Researcher: The target is a long-chain-fatty-acid--CoA ligase from Rotaria, possibly a single domain of it.

Target sequence: MIHEIGSGMVHMGLKKSNETLVGIYASANVHYALLLYASWPFSFVPVGIYDSLGIDAVRYITKHANLKIIFADNMQRVKNLIEYRESTSTLETIVSLLEPSFSLIEQAKSKGIQLITYDELIKMGRNNPTEPQPPQPTDTALILYTSGTTGDPKGNIIISFFIIQAN

Starting minibinder: QRRVRLEVKEDKDGNLYFYLTYKGKKVHLIFTEDTVSLRAKDGNGNRYEKESDDAEEILEQAAEFLERKN

The predicted pose of the binder on its target:
């Protein structure tokens, strides 16, 4: 499953690189950990997106991090990504945990967004396996945002790999 | 930008432990099947603990804690 998700992202056009950022717009701890583990073998950098920062933060982070793909764990988050997409957004793909309605798929398509499910992504990766490209010790592992004084997120917390314990 | 050091460990039950350090601050995150737990200690020795089934909430609080000046 982990390799299939990562290989699916490569199949969708993401470069195996520590310059490739992946948006996580999710609260479910199991799926969050899954996406971290799916990203790291290909040097992808997960980027946390939080409802608590407000809808303007969702738009800001998407643009600021040049996100092409965002994972969402519920339909309201999928709707938020579609409804508030700026015309300058780099967003190309939303991966939904839950099966989206036809109406949402059409709304996403009208804005140039491909809306697929986790199961569809896994199938792509299963059918198109690729070699990992693991990160180096100083590479970025995770990016988190915090609130700013103007309502835009301003704090970037860049978490780097330092020690990976095998036990 | 703030460069936080991360150490990751996994136990035999599949629980995932993140050990984050930045300028004398320590944040420990524990991902289990059901919850995410945060335990943090600032530069003044103050302790913060929280557990939630909402990973977004825990990760945002960890980020805020690491950004603080103390």
């Amino acid at each position: 499953m982990i390799h299939e998700i990562g290989s699916g992202m490569v199949h969708m056009g993401l470069k195996k690189s520590n310059e490739t950022l992946v948006g996580i717009y999710a609260s479910a701890n199991v799926h969050y950990a899954l996406l971290l583990y799916a990203s790291w073998p290909f040097s992808f950098v997960p980027v946390g997106i939080y409802d608590s920062l407000g809808i303007d933060a969702v738009r800001y982070i998407t643009k600021h991090a040049n996100l092409k793909i965002i994972f969402a764990d519920n339909m309201q988050r999928v709707k938020n990504l579609i409804e508030y997409r700026e015309s300058t957004s780099t967003l190309e793909t939303i991966v939904s945990l839950l099966e989206p309605s036809f109406s949402l798929i059409e709304q996403a398509k009208s804005k140039g967004i491909q809306l697929i499910t986790y199961d569809e992504l896994i199938k792509m990766g299963r059918n198109n396996p690729t070699e990992p490209q693991p990160p180096q010790p100083t590479d970025t592992a995770l990016i988190l945002y915090t609130s700013g004084t103007t309502g835009d997120p301003k704090g970037n917390i860049i978490i780097s790999f330092f020690i990976i314990q095998a036990n | 930008q703030r460069r936080v050091r991360l150490e990751v460990k996994e136990d035999k039950d599949g629980n995932l432990y993140f050990y984050l350090t930045y300028k004398g601050k320590k944040v420990h995150l524990i991902f289990t099947e059901d919850t995410v737990s945060l335990r943090a200690k600032d530069g003044n020795g103050n302790r913060y603990e929280k557990e939630s089934d909402d990973a977004e909430e825990i990760l945002e609080q960890a980020a805020e804690f690491l950004e603080r000046k103390n």

Modeller: All structures and outcomes here are computed rather than measured, with each effect judged by comparing how modelled interfaces score.

Researcher: What does L6K+V8A+D34A+E60Q do to the starting binder?

Modeller: It is predicted to diminish binding, and the variant has no reliable pose. In the starting design, L6 and V8 on the binder's first strand lie against target W40, and L6 also touches target I159. Lysine brings a charge into that greasy patch, while alanine covers less of it. Binder E60 had contacts with target Y50 and S52, whereas D34 hardly reached the target. I suspect the strand mutations, but all four came together. The starting design remains the reference.

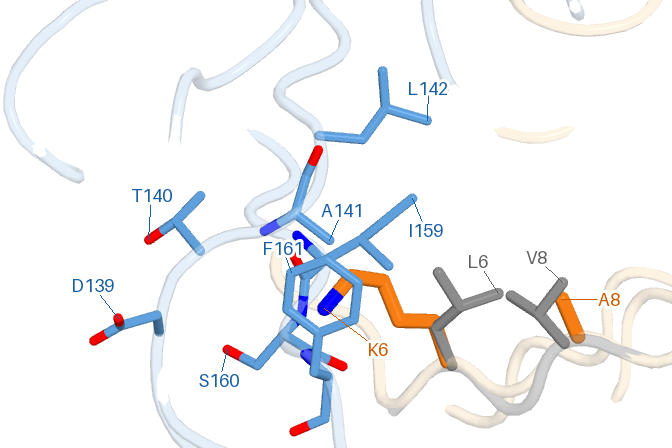
L6K and V8A laid onto the earlier pose near target L142, I159 and F161, with old side chains gray, new ones orange and target residues blue. In every panel, a dashed line is a polar contact in that particular model; some don't hold up in repeat predictions, and the text doesn't count them.

Researcher: And E7D+S37I+D53P+E56Q?

Modeller: Predicted binding is improved. E56, on the binder's helix, formed a salt bridge with target R77 but also sat near the like charge of target D51. Neutral Q56 has neither interaction, stays against target Y50 and hydrogen-bonds to the backbone of target Y145. In a binder loop, D53 only grazed the target, while P53 makes a backbone hydrogen bond with target A28. Positions 7 and 37 have no steady contact before or after. Removing the repulsion and stiffening the loop could both help. All four mutations enter the reference.

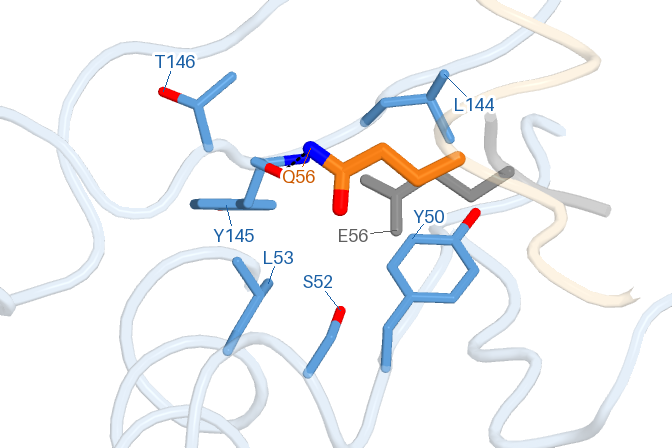
E56Q near target Y50, L144 and Y145, with the old binder laid onto the new pose.

Researcher: What about T32N alone?

Modeller: That is inferior by the score. Binder T32 sits in a loop and makes a backbone-to-backbone hydrogen bond with target V30. With asparagine, the bond goes to target N29 instead, and binder R2 picks up contacts with target N156 and I157. Threonine's branched side chain may hold the loop in a more suitable shape. We keep T32.

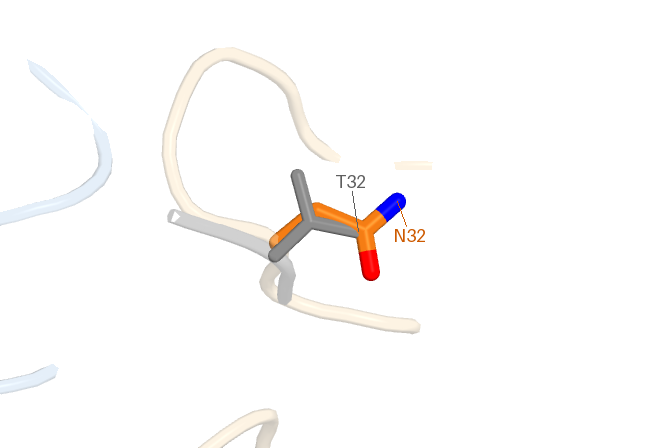
T32N, with the old binder laid onto the new pose and no target residue close enough to draw.

Researcher: How does R3Q+D54S fare?

Modeller: It gives a predicted gain, though the mutated residues do little directly. Binder R3 brushed target F162 and Q3 has no steady contact, while loop position 54 only skims target A28 either way. The new contacts are elsewhere: binder L16 meets target A33, binder Q56 meets target L144, and binder T35 forms a backbone hydrogen bond with target A28. Shedding two charges may let the binder settle differently. This becomes the reference.

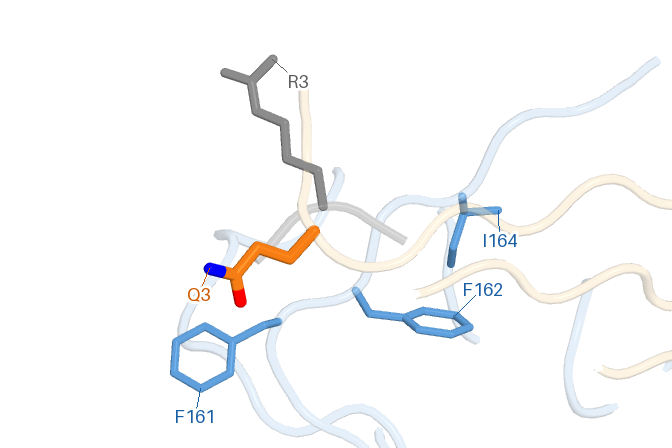
R3Q beside target F161, F162 and I164.

Researcher: What happens with K9M+A55E?

Modeller: The pair is predicted to destabilize the complex severely, leaving no dependable pose. Binder K9 had no lasting contact, but A55, on the binder's helix, was tucked against target A28 and Y32. A larger, charged glutamate probably does not fit there, which makes it the likelier cause. Neither is kept.

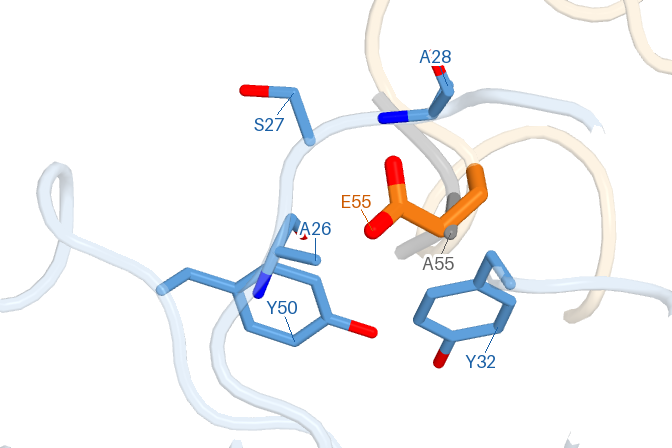
A55E among target S27, A28, Y32 and Y50.

Researcher: And F18Y+S52L?

Modeller: Predicted binding is sharply reduced. F18, on the binder's second strand, rests on A33, L36 and W40 of a target helix. Tyrosine adds a hydrogen bond to the backbone of target A33 but loses L36. Binder position 52 gives up a faint touch on target A28, the backbone bond from binder T35 to that residue disappears, and binder V4 gains contact with target I159. Burying a hydroxyl among nonpolar side chains may cost more than its hydrogen bond repays, although S52L could contribute. The reference stands.

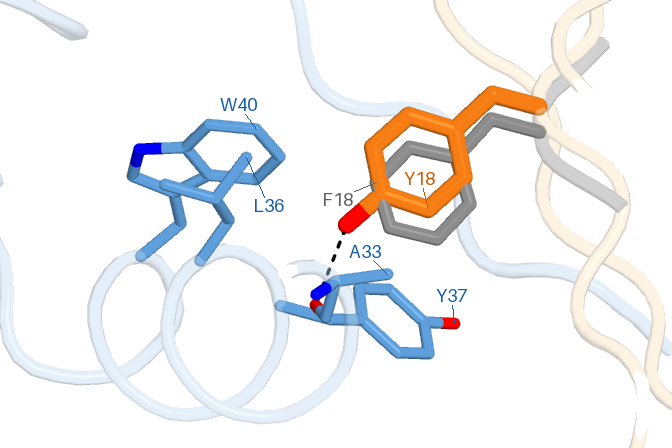
F18Y against target A33, L36, Y37 and W40.

Researcher: What does V8F+T32H+S54M give?

Modeller: A large predicted loss, with no trustworthy placement of the binder. In the reference, binder V8 leans on target Y37, and phenylalanine may be too bulky for that spot. Histidine replaces the threonine whose backbone bonds to target V30, a position already sensitive to asparagine. Binder S54 was only marginally in contact. The causes cannot be separated, and all three are dropped.

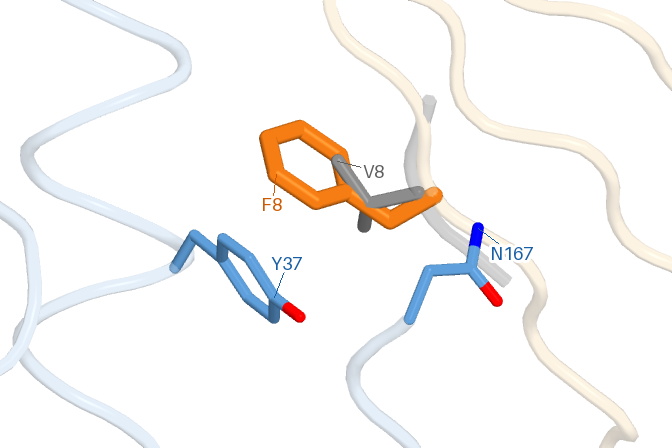
V8F laid onto the earlier pose, near target Y37 and N167.

Researcher: How about V8G+G14D+L16H+F31I?

Modeller: This variant is far inferior by the score and has no clear pose. Three of the mutations alter nonpolar contacts on the binder's strands: V8 with target Y37, L16 with target A33 and L34, and F31 with target N29, V30 and A33. Glycine removes a side chain, histidine adds polarity and isoleucine replaces a broad ring. G14D also puts a charge close to target V30. Any of these could weaken the fit, and none is retained.

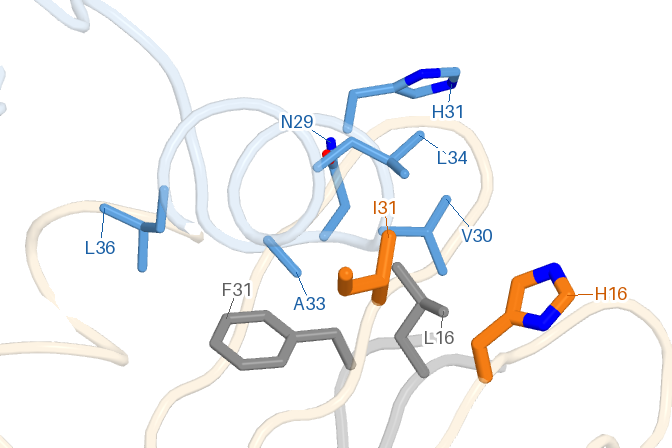
L16H and F31I laid onto the earlier pose, near target N29, V30, A33 and L34.

Researcher: What is the effect of F18I+P53K+L59M+A63K?

Modeller: It is predicted to diminish binding greatly, and no convincing pose emerges. The binder loses the F18 ring over target A33, L36 and W40, along with the proline whose backbone bonds to target A28. On its helix, L59 lay against target Y32 and L142, where a more flexible methionine may fit less well. Binder A63 had no steady contact. With so much altered, no single mutation can be blamed. We stay with the reference.

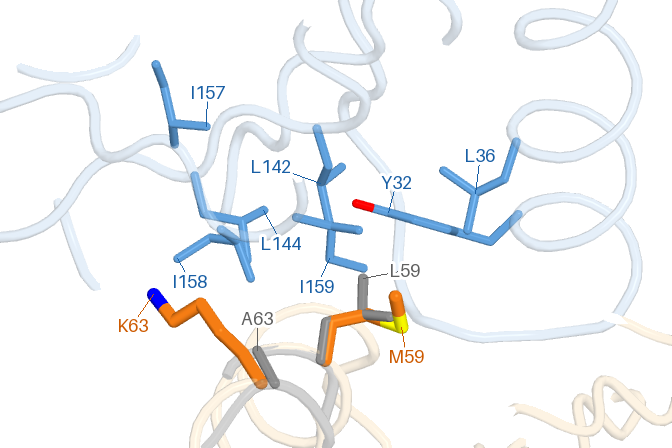
L59M and A63K laid onto the earlier pose, near target Y32, L36, L142 and L144.

Researcher: And Q1M+L6E+F31M?

Modeller: Predicted binding is heavily reduced, again without a well-defined pose. Binder Q1 had no regular contact, but L6 sat on target W40 and F31 on target N29, V30 and A33. Glutamate is a poor partner for a tryptophan face, and methionine lacks phenylalanine's flat, rigid surface. Both charges tried at binder position 6 have now accompanied losses, which suggests it needs a hydrophobic residue. These mutations are discarded.

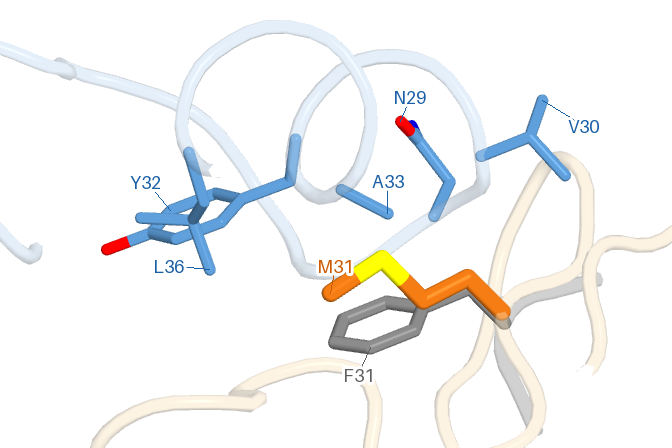
F31M laid onto the earlier pose, beside target N29, V30, Y32 and A33.

Researcher: What about Q1S+K9R+L16I?

Modeller: That combination is predicted to stabilize the complex. Binder I16 keeps leucine's contacts with target A33 and L34 and adds target V30. Isoleucine is still hydrophobic, and its branching near the backbone suits a strand. Binder R9 just reaches target N167, while position 1 still has no steady contact. L16I is a plausible source of the gain, but it is not isolated. All three are carried into the reference.

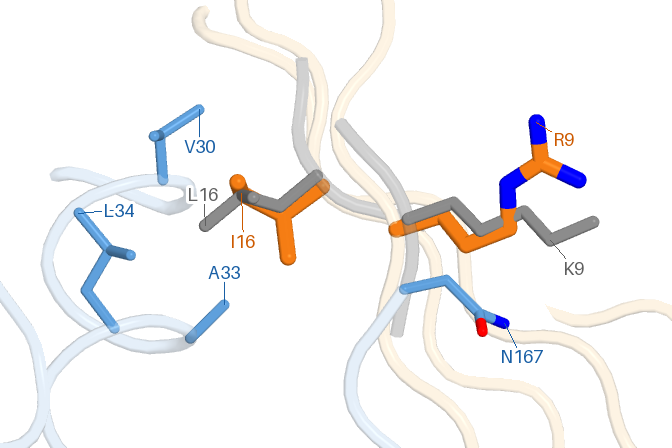
L16I and K9R with target V30, A33, L34 and N167.

Researcher: How does I16Q+F18Y+S54P+A55I compare?

Modeller: It brings a steep predicted loss, and the pose becomes uncertain. Binder positions 16 and 18 both gain polar groups where they covered the target helix from V30 to W40. Binder A55, which touched target Y32 and made a backbone hydrogen bond to target N29, becomes much bulkier. Proline also constrains the loop at position 54, previously in light contact with target N29. Polarity and crowding are both possible causes. The reference holds.

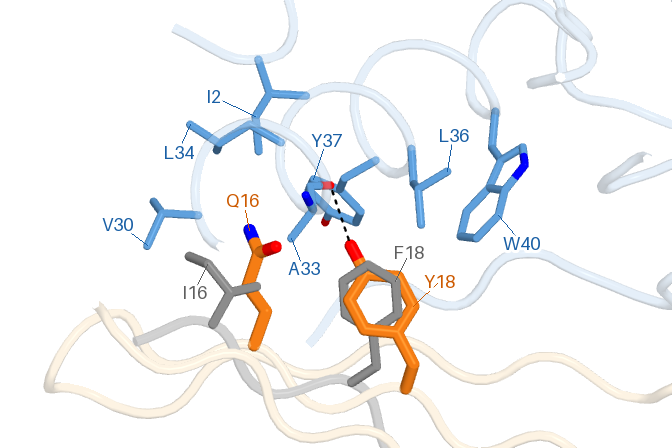
F18Y and I16Q along target V30, A33, L34, L36 and W40.

Researcher: And Q3E+R5F+E33S?

Modeller: Predicted binding is essentially unchanged. On the binder's first strand, glancing contacts give way to E3 against target F162 and F5 against target Q165, and V4 gains a backbone hydrogen bond with target F162. Binder loop position 33 remains peripheral, and binder L59 loses target L36. The changes may offset each other, or these contacts may matter little. They are not adopted.

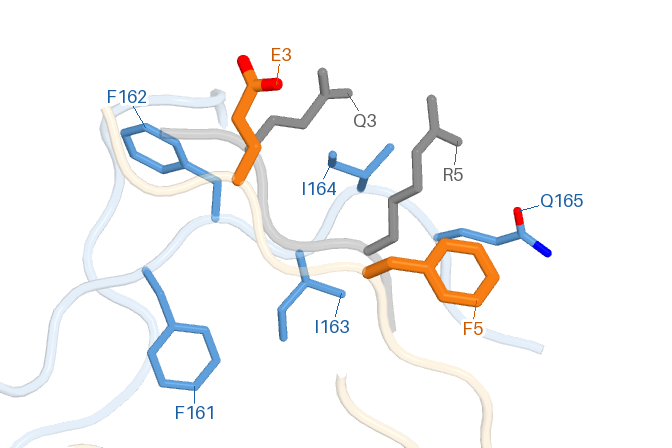
Q3E and R5F alongside target F161, F162, I163 and Q165.

Researcher: What does Q3H+F18Y+E33L do?

Modeller: It is predicted to destabilize the complex markedly. Binder H3 lies against target F162, and L33 only skims target N29 and V30, as glutamate did. Binder Y18 again bonds to the backbone of target A33, this time keeping contact with A33, L36 and W40, so lost packing does not explain the result. All three variants containing F18Y show large predicted losses. That points to the cost of burying its hydroxyl, although it never appears alone. The reference is kept.

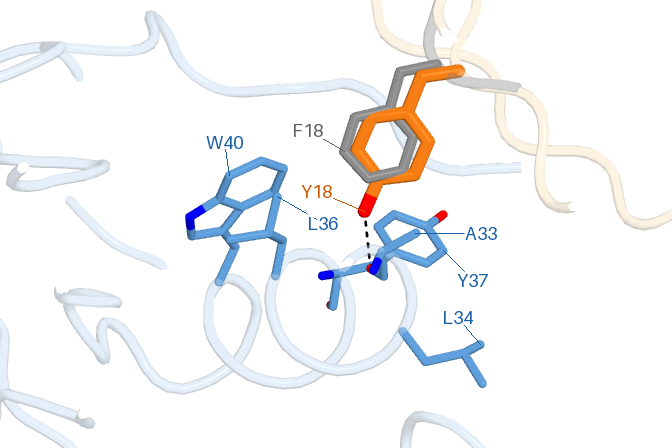
F18Y among target A33, L34, L36, Y37 and W40.

Researcher: What about D7Q by itself?

Modeller: The two designs are about level by the score. D7, on the binder's first strand, hydrogen-bonds to target N167 in the reference, and glutamine makes no steady contact. That bond is probably worth little, as often happens when water can take its place. D7 stays.

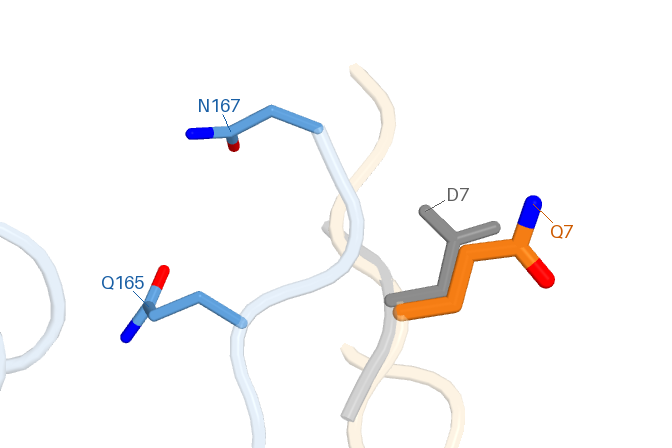
D7Q near target Q165 and N167.

Researcher: And E60V?

Modeller: This mutation is predicted to boost binding. On the binder's helix, E60 lay against target L144, and valine touches both L144 and T146. Neighbouring binder L59 shifts onto target L144, giving up target L36 and L142. A compact nonpolar side chain probably suits this strand surface better than a carboxylate. Because the mutation is alone, the gain can be assigned to it, and it joins the reference.

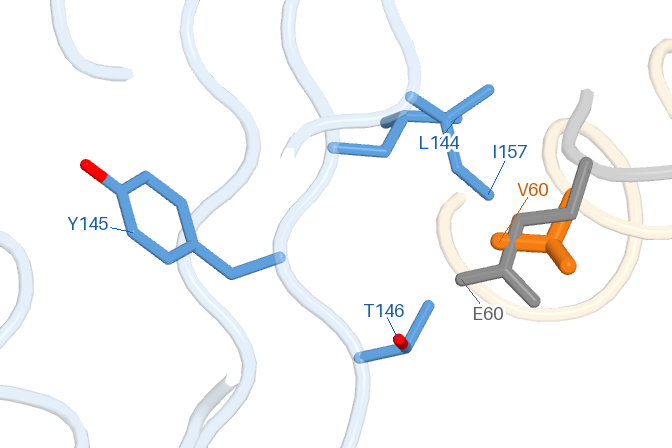
E60V beside target L144, Y145, T146 and I157.

Researcher: What does F65L change?

Modeller: Predicted binding stays about the same. Position 65 is on the binder's helix, and neither side chain makes steady contact with the target, so a hydrophobic swap there plausibly goes unnoticed. F65 is retained.

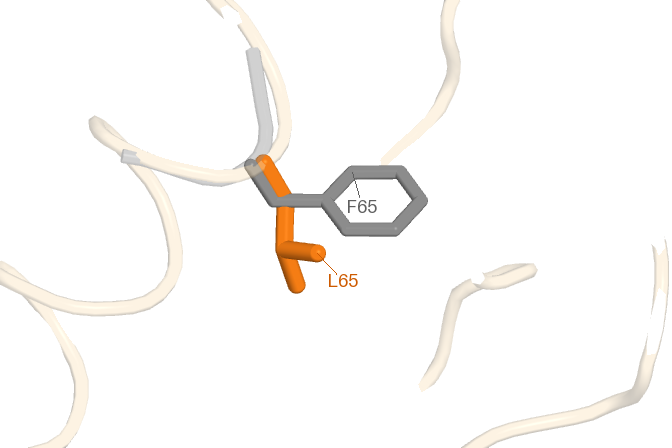
F65L, with no target residue near enough to draw.

Researcher: Which design is best overall?

Modeller: The one carrying Q1S+R3Q+E7D+K9R+L16I+S37I+D53P+D54S+E56Q+E60V. It is far superior to the start by the score, and its interface is predicted with confidence.

Final sequence: SRQVRLDVREDKDGNIYFYLTYKGKKVHLIFTEDTVILRAKDGNGNRYEKESPSAQEILVQAAEFLERKN

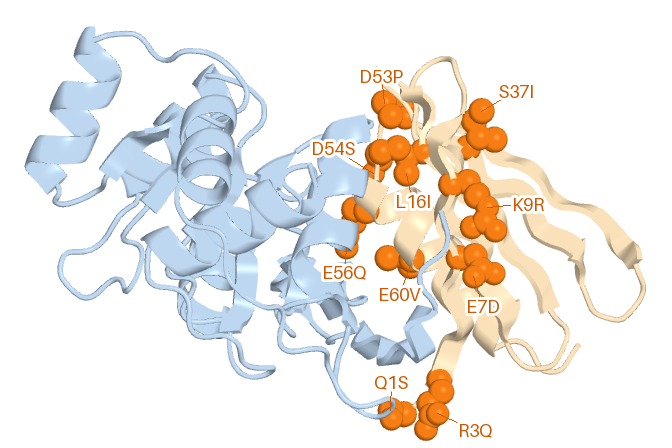
The final complex, with the target pale blue, the binder pale orange and side chains that differ from the start as orange spheres.

Researcher: So what does this target want from a binder?

Modeller: The predictions favor nonpolar coverage of the target helix from V30 to W40. The binder's strands supply L6 against W40, a modestly sized V8 against Y37, I16 against V30, A33 and L34, F18 against A33, L36 and W40, and F31 against N29, Y32 and A33. In the binder's loops, T32 and P53 make backbone hydrogen bonds to target V30 and A28.

On the binder's helix, they favor a small A55 against target A28 and Y32, a neutral Q56 reaching target Y50 and the Y145 backbone, and hydrophobic L59 and V60 over target L144.

They disfavor charge at binder positions 6 and 60, polar groups at 16 and 18, bulk at 55, and replacing V8, F31 or T32. Most of those warnings come from combined mutations, so the firmest lessons are to keep threonine at 32 and to prefer valine to glutamate at 60.